Interviewer: The target is a HigA2-like helix-turn-helix domain-containing protein from Pseudomonadota: MKLRSEIMLALKDYIHRVHLSQSQAAKAFGVTQPRISDFTSGKVDEFGLDALVNMAGKAGLRVELHILEVAR

The starting nanobody, numbered sequentially along its chain: QVQLQESGGGLVQAGGSLRLSCAASRSIDNINILNWYRQPPGMQRELVATININGLIIYADSVKGRFTISRDRARNTVYLQMNSLKPEDTGVYYCNAYNGWVGTGRVDDYWGQGTQVTVSS

In silico complex, binder last:
């Protein structure tokens, strides 16, 4: 799933670039601290697309979807 | 390209106040995340405060209740009001603007040059 991977990368990059602690990341993403611990520890299969989109929205990241039409 | 310029630093006695300003060369209306960092002498740069486009504000525990981040969209400026200053608040303060887009892989990360804050005991 390419979109899921892109959102996860953006959220991880946000934590690193801003230098957020786990508790700060939880606040920024609108989730619990145990949920962030799962995210950062690599339990990524437990995060569906809907959860990741909600986290990105809370963090203030723009989600831009480019739906490409088949060229004729 | 966004250019950021900090001002308002200086020498102040403990218990005093300073207001830092960060002027942007372009509108900050579309900047997702605006940050203040500081680098104390001989230490790593650390987050002081962050404000995102949705109005969410997060402070470092060491400055909660003493510092306030704000923005003025009309003046394209971000502020850091620093009250009850302590010697451990001494350092170079940097303004940062960060845009991240999911889907395109684009990241914009802009830094000011820094302004020195020195708090004497």
């Amino acid at each position: 799933m390419k979109l899921r991977s892109e959102i996860m990368l953006a959220l991880k990059d946000y934590i690193h670039r801003v230098h957020l602690s786990q508790s700060q990341a939880a606040k920024a993403f609108g989730v619990t601290q145990p949920r962030i611990s799962d995210f950062t520890s690599g339990k990524v299969d437990e995060f569906g697309l809907d959860a990741l989109v909600n986290m990105a929205g809370k963090a203030g990241l723009r989600v831009e979807l480019h739906i490409l039409e088949v060229a004729r | 390209q966004v250019q950021l310029q900090e001002s308002g630093g200086g020498l102040v006695q403990a218990g005093g106040s300073l207001r830092l300003s960060c002027a942007a060369s372009r509108s900050i209306d579309n900047i997702n995340i605006l940050n203040w960092y500081r680098q104390p002498p001989g230490m790593q740069r650390e987050l002081v405060a962050t404000i995102n486009i949705n109005g969410l504000i997060i402070y470092a525990d060491s400055v909660k209740g003493r510092f306030t981040i704000s923005r003025d969209r009309a003046r394209n400026t971000v502020y850091l009001q620093m009250n009850s200053l302590k010697p451990e608040d001494t350092g170079v303060y940097y303004c940062n603007a960060y845009n991240g887009w999911v889907g395109t892989g684009r990241v914009d990360d802009y830094w000011g040059q820094g302004t020195q804050v020195t708090v004497s005991s």

All structures and outcomes here are model predictions, not experimental measurements.

The first design combines Ile33 to Gly, Tyr59 to Phe and Val102 to Ile. What happens?

Designer: Ile33 rests on target Tyr14, Tyr59 grazes target Gln24, and Val102 packs against target Glu6, Ile7 and Val63 while pairing backbones with Arg62 and Glu64. The design is predicted to bind worse. No reliable pose emerges, and the cause cannot be assigned to one edit.

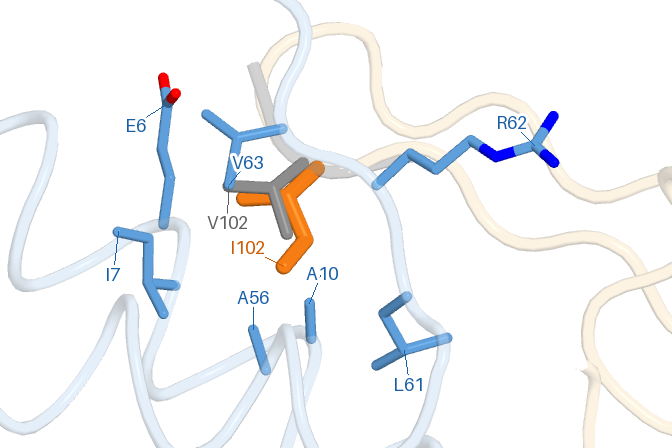
Val102 to Ile near target Ile7 and Val63, with the old side chain gray, the new one orange and target residues blue. Throughout, dashed lines are the polar contacts of just the one model drawn; some don't hold up in repeat predictions, and the text doesn't count them.

Interviewer: What about Asn32 to Asp, Asn54 to Gln and Tyr98 to Arg?

Designer: The asparagines hydrogen-bond to the target backbone at Gly60 and Gly57, respectively. Tyr98 bonds to target Asp13 and lies against Arg17. The predicted effect is strongly negative. The nanobody's placement becomes uncertain, leaving no contacts to explain why.

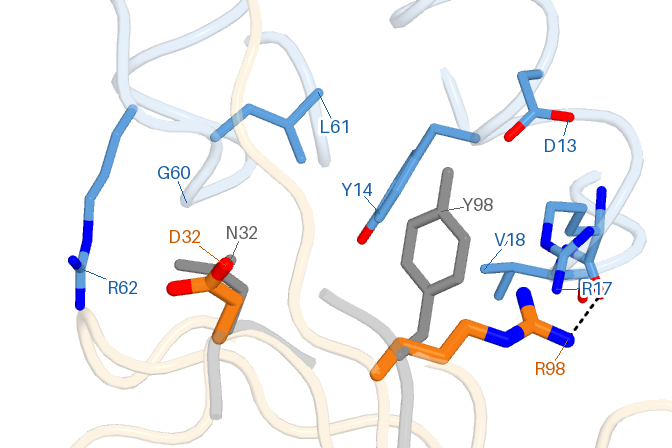
Tyr98 to Arg and Asn32 to Asp, with target Asp13, Arg17 and Gly60.

Interviewer: And Asp109 to Ser?

Designer: Asp109, in CDR3, forms a salt bridge with target Arg17. Predicted binding is about unchanged. Serine makes no lasting contact, so the bridge seems dispensable, perhaps because water competes for those charges.

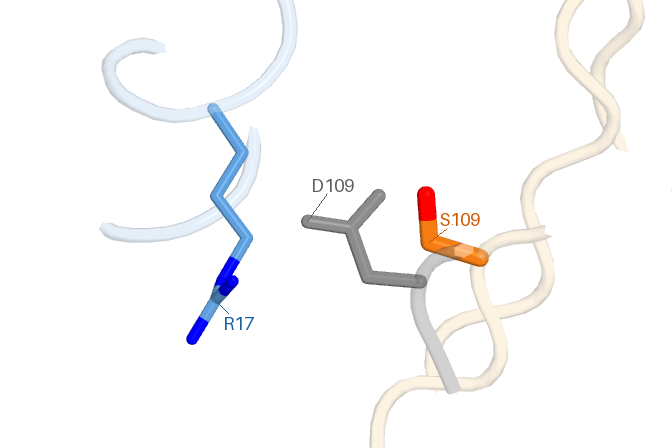
Asp109 to Ser, with target Arg17.

Interviewer: How does Asn32 to Arg fare?

Designer: Asn32, in CDR1, touches target loop residue Gly60 and bonds to its backbone. The edit is expected to help, and this becomes the running best. Arginine keeps those contacts and also lies against target Arg62. The added packing may outweigh the repulsion between like charges.

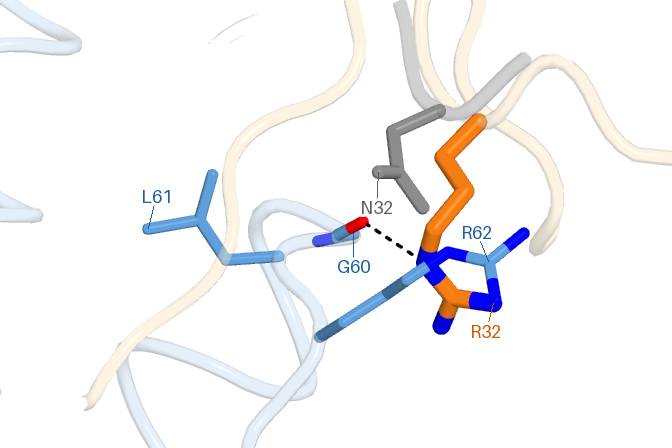
Asn32 to Arg, with target Gly60, Leu61 and Arg62.

Interviewer: With Arg32 in place, what does Tyr98 to His do?

Designer: Tyr98 now packs against target Tyr14 and Arg17. The edit is predicted to weaken binding. Histidine only brushes Tyr14, and binder Tyr37 and Asp109 lose their bonds to Arg17. The smaller ring probably covers this helix less well.

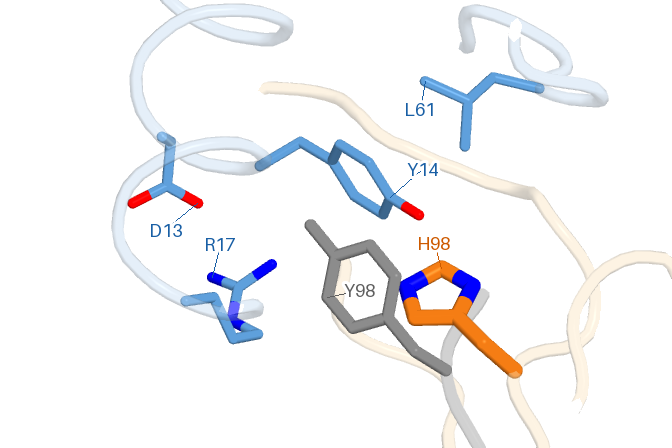
Tyr98 to His, with target Asp13, Tyr14 and Arg17.

Interviewer: And Gly100 to Leu?

Designer: Gly100 pairs its backbone with that of target Arg62. The predicted effect is neutral. Leucine preserves the pairing and reaches target Ala10 and Leu61, but binder Tyr98 loses contact with Tyr14, possibly canceling the gain.

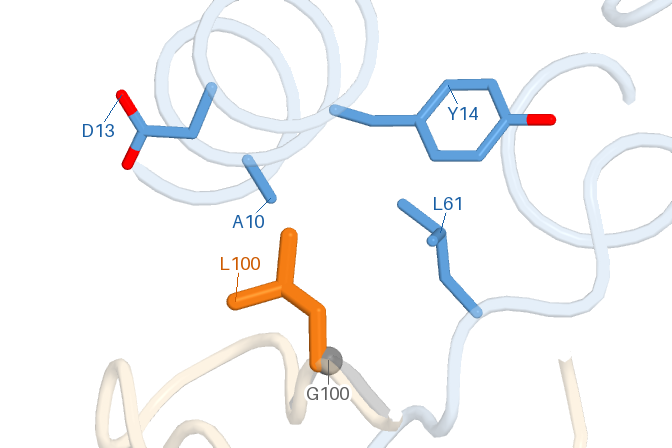
Gly100 to Leu, with target Ala10, Tyr14 and Leu61.

Interviewer: What comes of Asn52 to Thr?

Designer: Asn52, in CDR2, hydrogen-bonds to the target backbone at Lys58 and Ala59. This design is predicted to bind far worse, and the model cannot place it reliably. Threonine is shorter and branched, so it probably cannot reproduce the amide's bonds at the end of this helix.

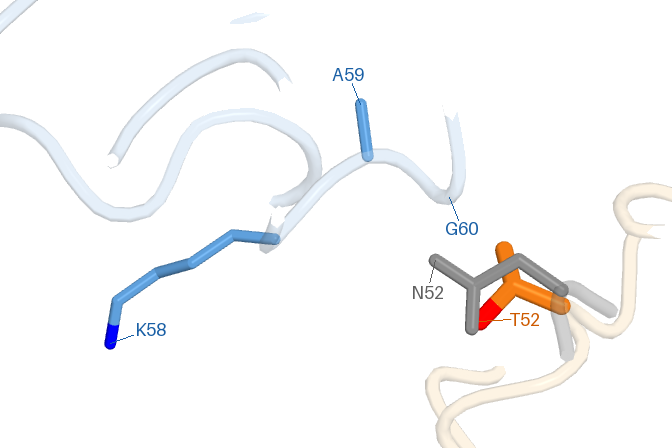
Asn52 to Thr, with target Lys58, Ala59 and Gly60.

Interviewer: How about Asn54 to Phe, Ile57 to Lys and Gly100 to Leu?

Designer: Asn54 and Gly100 bond to the target backbone at Gly57 and Arg62, while Ile57 has no stable contact. No real change in binding is predicted. Phe54 settles on target Gly60, Lys57 makes a backbone bond to target Lys27, and Leu100 meets Ala10 and Leu61. New contacts may offset the lost bonds. The running best stays.

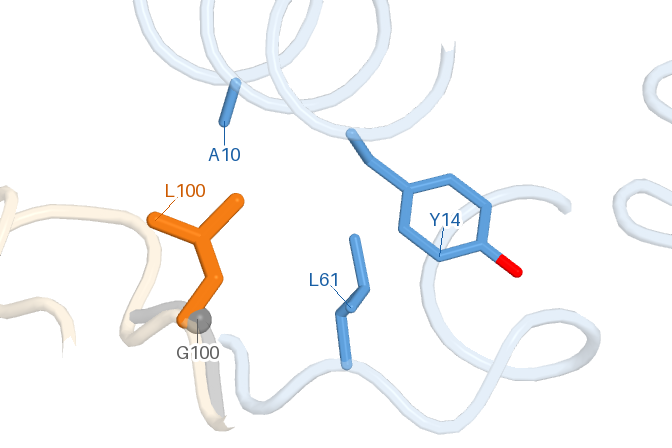
Gly100 to Leu, with target Ala10, Tyr14 and Leu61.

Interviewer: What about Asn30 to Phe, Asn52 to Pro and Ile53 to Val?

Designer: Asn30 makes a backbone bond to target Arg62, Asn52 holds target Lys58 and Ala59, and Ile53 skims Gly60. Together the edits are expected to hurt badly, and no dependable pose appears. Losing Asn52 could suffice, given the threonine result, but it isn't isolated here.

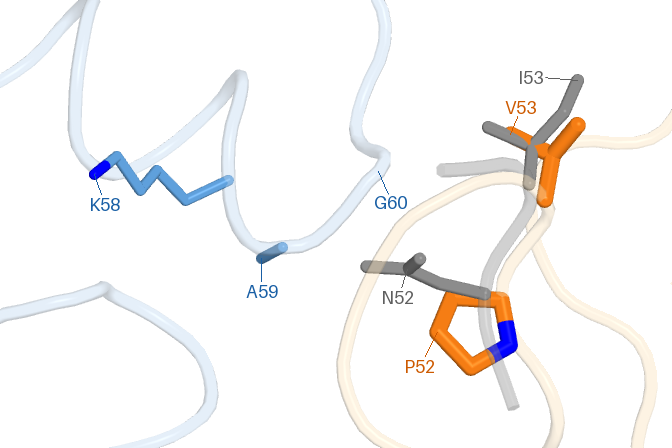
Asn52 to Pro and Ile53 to Val, with target Lys58, Ala59 and Gly60.

Interviewer: And Gly103 to Phe?

Designer: Gly103, in CDR3, makes only glancing contact with target Glu6. The edit is predicted to strengthen binding and joins the running best. The ring packs against target Leu3, Ile7, Val63, Glu64 and Leu65, likely burying a mostly hydrophobic patch that glycine leaves uncovered.

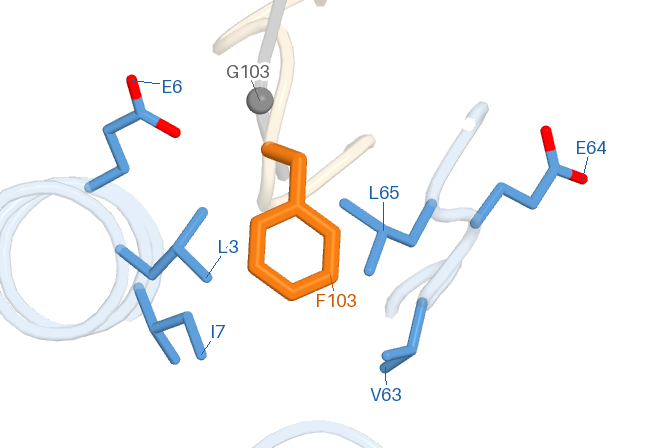
Gly103 to Phe, with target Leu3, Ile7, Val63 and Leu65.

Interviewer: What does Ile57 to Lys do alone?

Designer: Ile57 now grazes target Lys27. Binding is expected to stay much the same. Lys57 bonds to Lys27 through its backbone, and binder Asn54 and Tyr59 gain bonds to target Lys58 and Gln24. The side chain itself appears to contribute little.

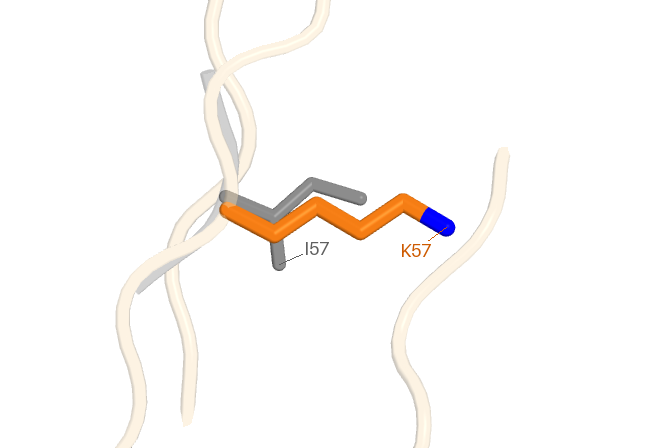
Ile57 to Lys, with no target residue near enough to draw.

Interviewer: Take Ile33 to Val, Asn54 to Lys and Gly100 to His.

Designer: Ile33 sits on target Tyr14, while Asn54 and Gly100 bond to target Gly57 and Arg62. The predicted effect is sharply negative. Val33 keeps its contact, Lys54 loses the bond, and His100 presses against target Ala10 and Asp13. Binder Trp101 and Val107 lose contacts with Glu64 and Arg17. Histidine may disturb CDR3, though any of these edits could contribute.

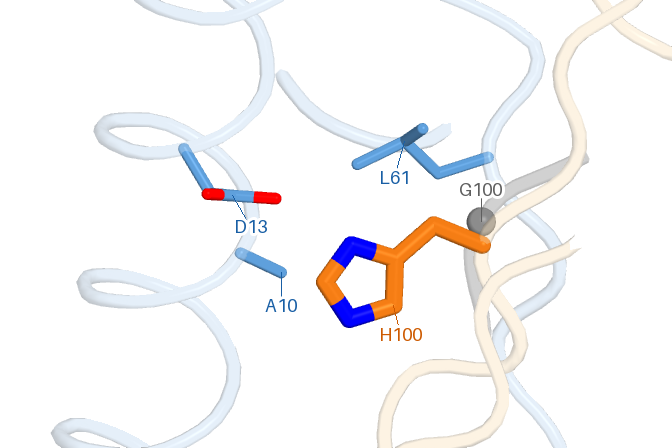
Gly100 to His, with target Ala10, Asp13 and Leu61.

Interviewer: And Asn52 to Ser, Asn54 to Ser and Leu56 to Tyr?

Designer: The asparagines bond to the target backbone from Gly57 to Ala59, and Leu56 leans on target Lys27 and Ala28. The combination is predicted to weaken binding greatly, with no trustworthy placement. Replacing Asn52 is again a plausible cause, although the other edits may share responsibility.

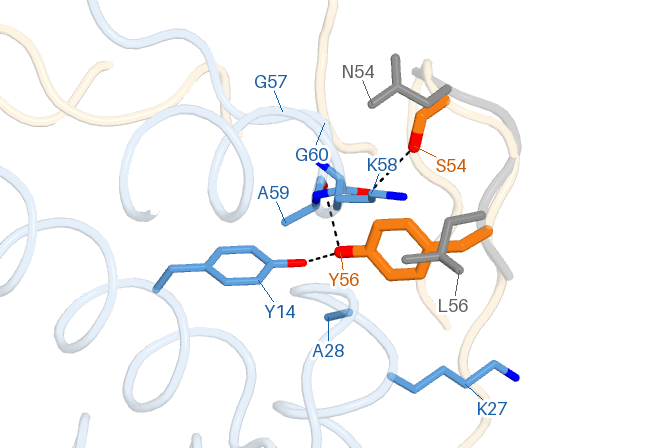
Leu56 to Tyr and Asn54 to Ser, with target Lys27, Ala28 and Gly57.

Interviewer: What happens with Asn30 to Asp?

Designer: Asn30 now only brushes target Arg62. The edit is expected to make little difference. Asp30 forms a backbone bond to Arg62, but no salt bridge appears despite their opposite charges.

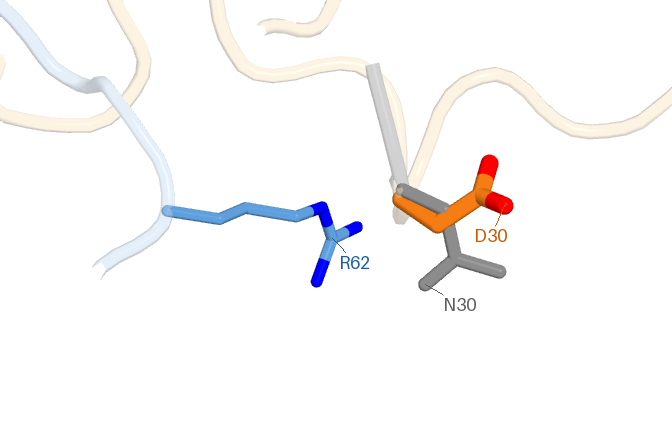
Asn30 to Asp, with target Arg62.

Interviewer: How about Ile58 to Asn, Trp101 to Phe and Asp109 to Trp?

Designer: Ile58 covers target Gln24, Lys27 and Ala28. Trp101 lies on target Arg62 and Glu64, bonding to the latter, and Asp109 pairs with Arg17. The design is predicted to bind much worse. Asn58 touches and bonds to Gln24 alone, Phe101 keeps only Arg62, and Trp109 rests on Arg17. Lost packing at binder positions 58 and 101 is a possible explanation.

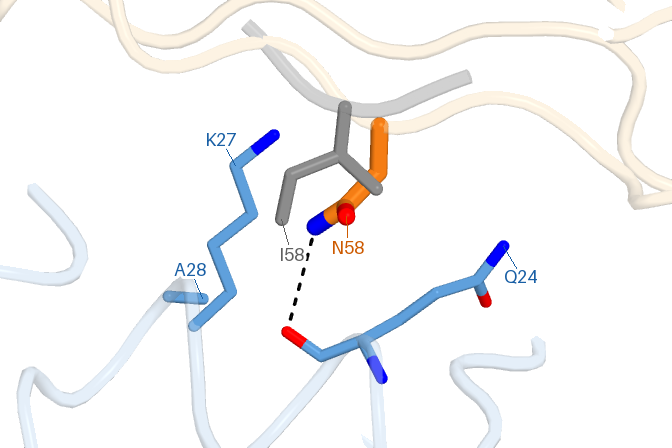
Ile58 to Asn, with target Gln24, Lys27 and Ala28.

Interviewer: And Asn30 to Asp, Ile57 to Lys and Asp109 to Ser together?

Designer: Asn30 and Ile57 graze target Arg62 and Lys27, and Asp109 makes its salt bridge with Arg17. The predicted effect is positive, making this the running best. Asp30 makes a backbone bond to Arg62, while Lys57 and Ser109 have no persistent contacts. Binder Asn54, Tyr59 and Tyr98 gain contacts with target Lys58, Gln24 and Val18. Each edit looked neutral alone, so small effects may add up, but the contacts don't settle it.

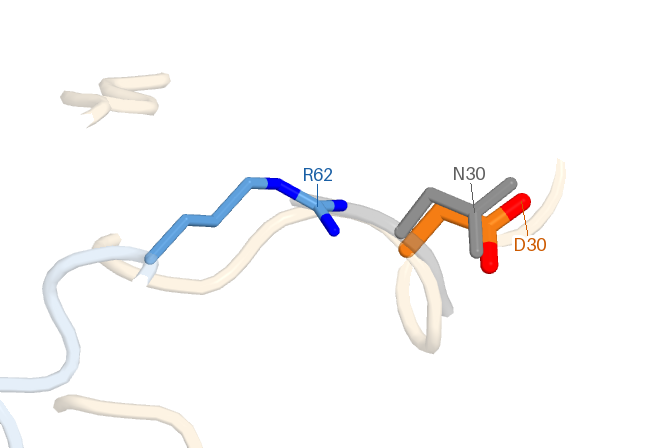
Asn30 to Asp, with target Arg62.

Interviewer: Which design is best overall?

Designer: That one, carrying Asp30, Arg32, Lys57, Phe103 and Ser109. It is predicted to bind far better than the start, with a confidently modelled interface: QVQLQESGGGLVQAGGSLRLSCAASRSIDDIRILNWYRQPPGMQRELVATININGLKIYADSVKGRFTISRDRARNTVYLQMNSLKPEDTGVYYCNAYNGWVFTGRVDSYWGQGTQVTVSS

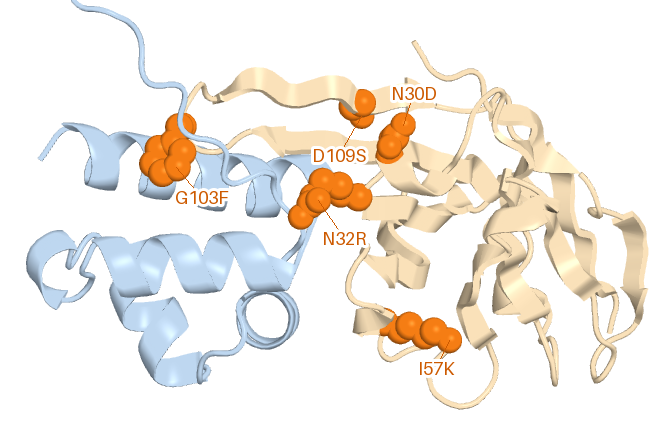
The final complex, with the target pale blue, the binder pale orange and the changed side chains as orange spheres.

Interviewer: What does this target want from a binder?

Designer: The predictions favor hydrogen bonds to its backbone from Gly57 to Arg62, flanked by packing. On the binder, that means Asn52's amide, a long arginine at 32, and backbone pairing through positions 100 and 102. They favor a large hydrophobic ring at 103 for the target's Leu3, Ile7, Val63 and Leu65 patch, and tyrosine at 98 against its Tyr14 and Arg17. Binder Ile33, Ile58 and Trp101 also supply packing and seem worth keeping, though they change only alongside other edits.

The predictions argue against replacing Asn52 or shrinking Tyr98 to histidine. Binder positions 30, 57 and 109 look more tolerant, and the salt bridge to target Arg17 appears optional.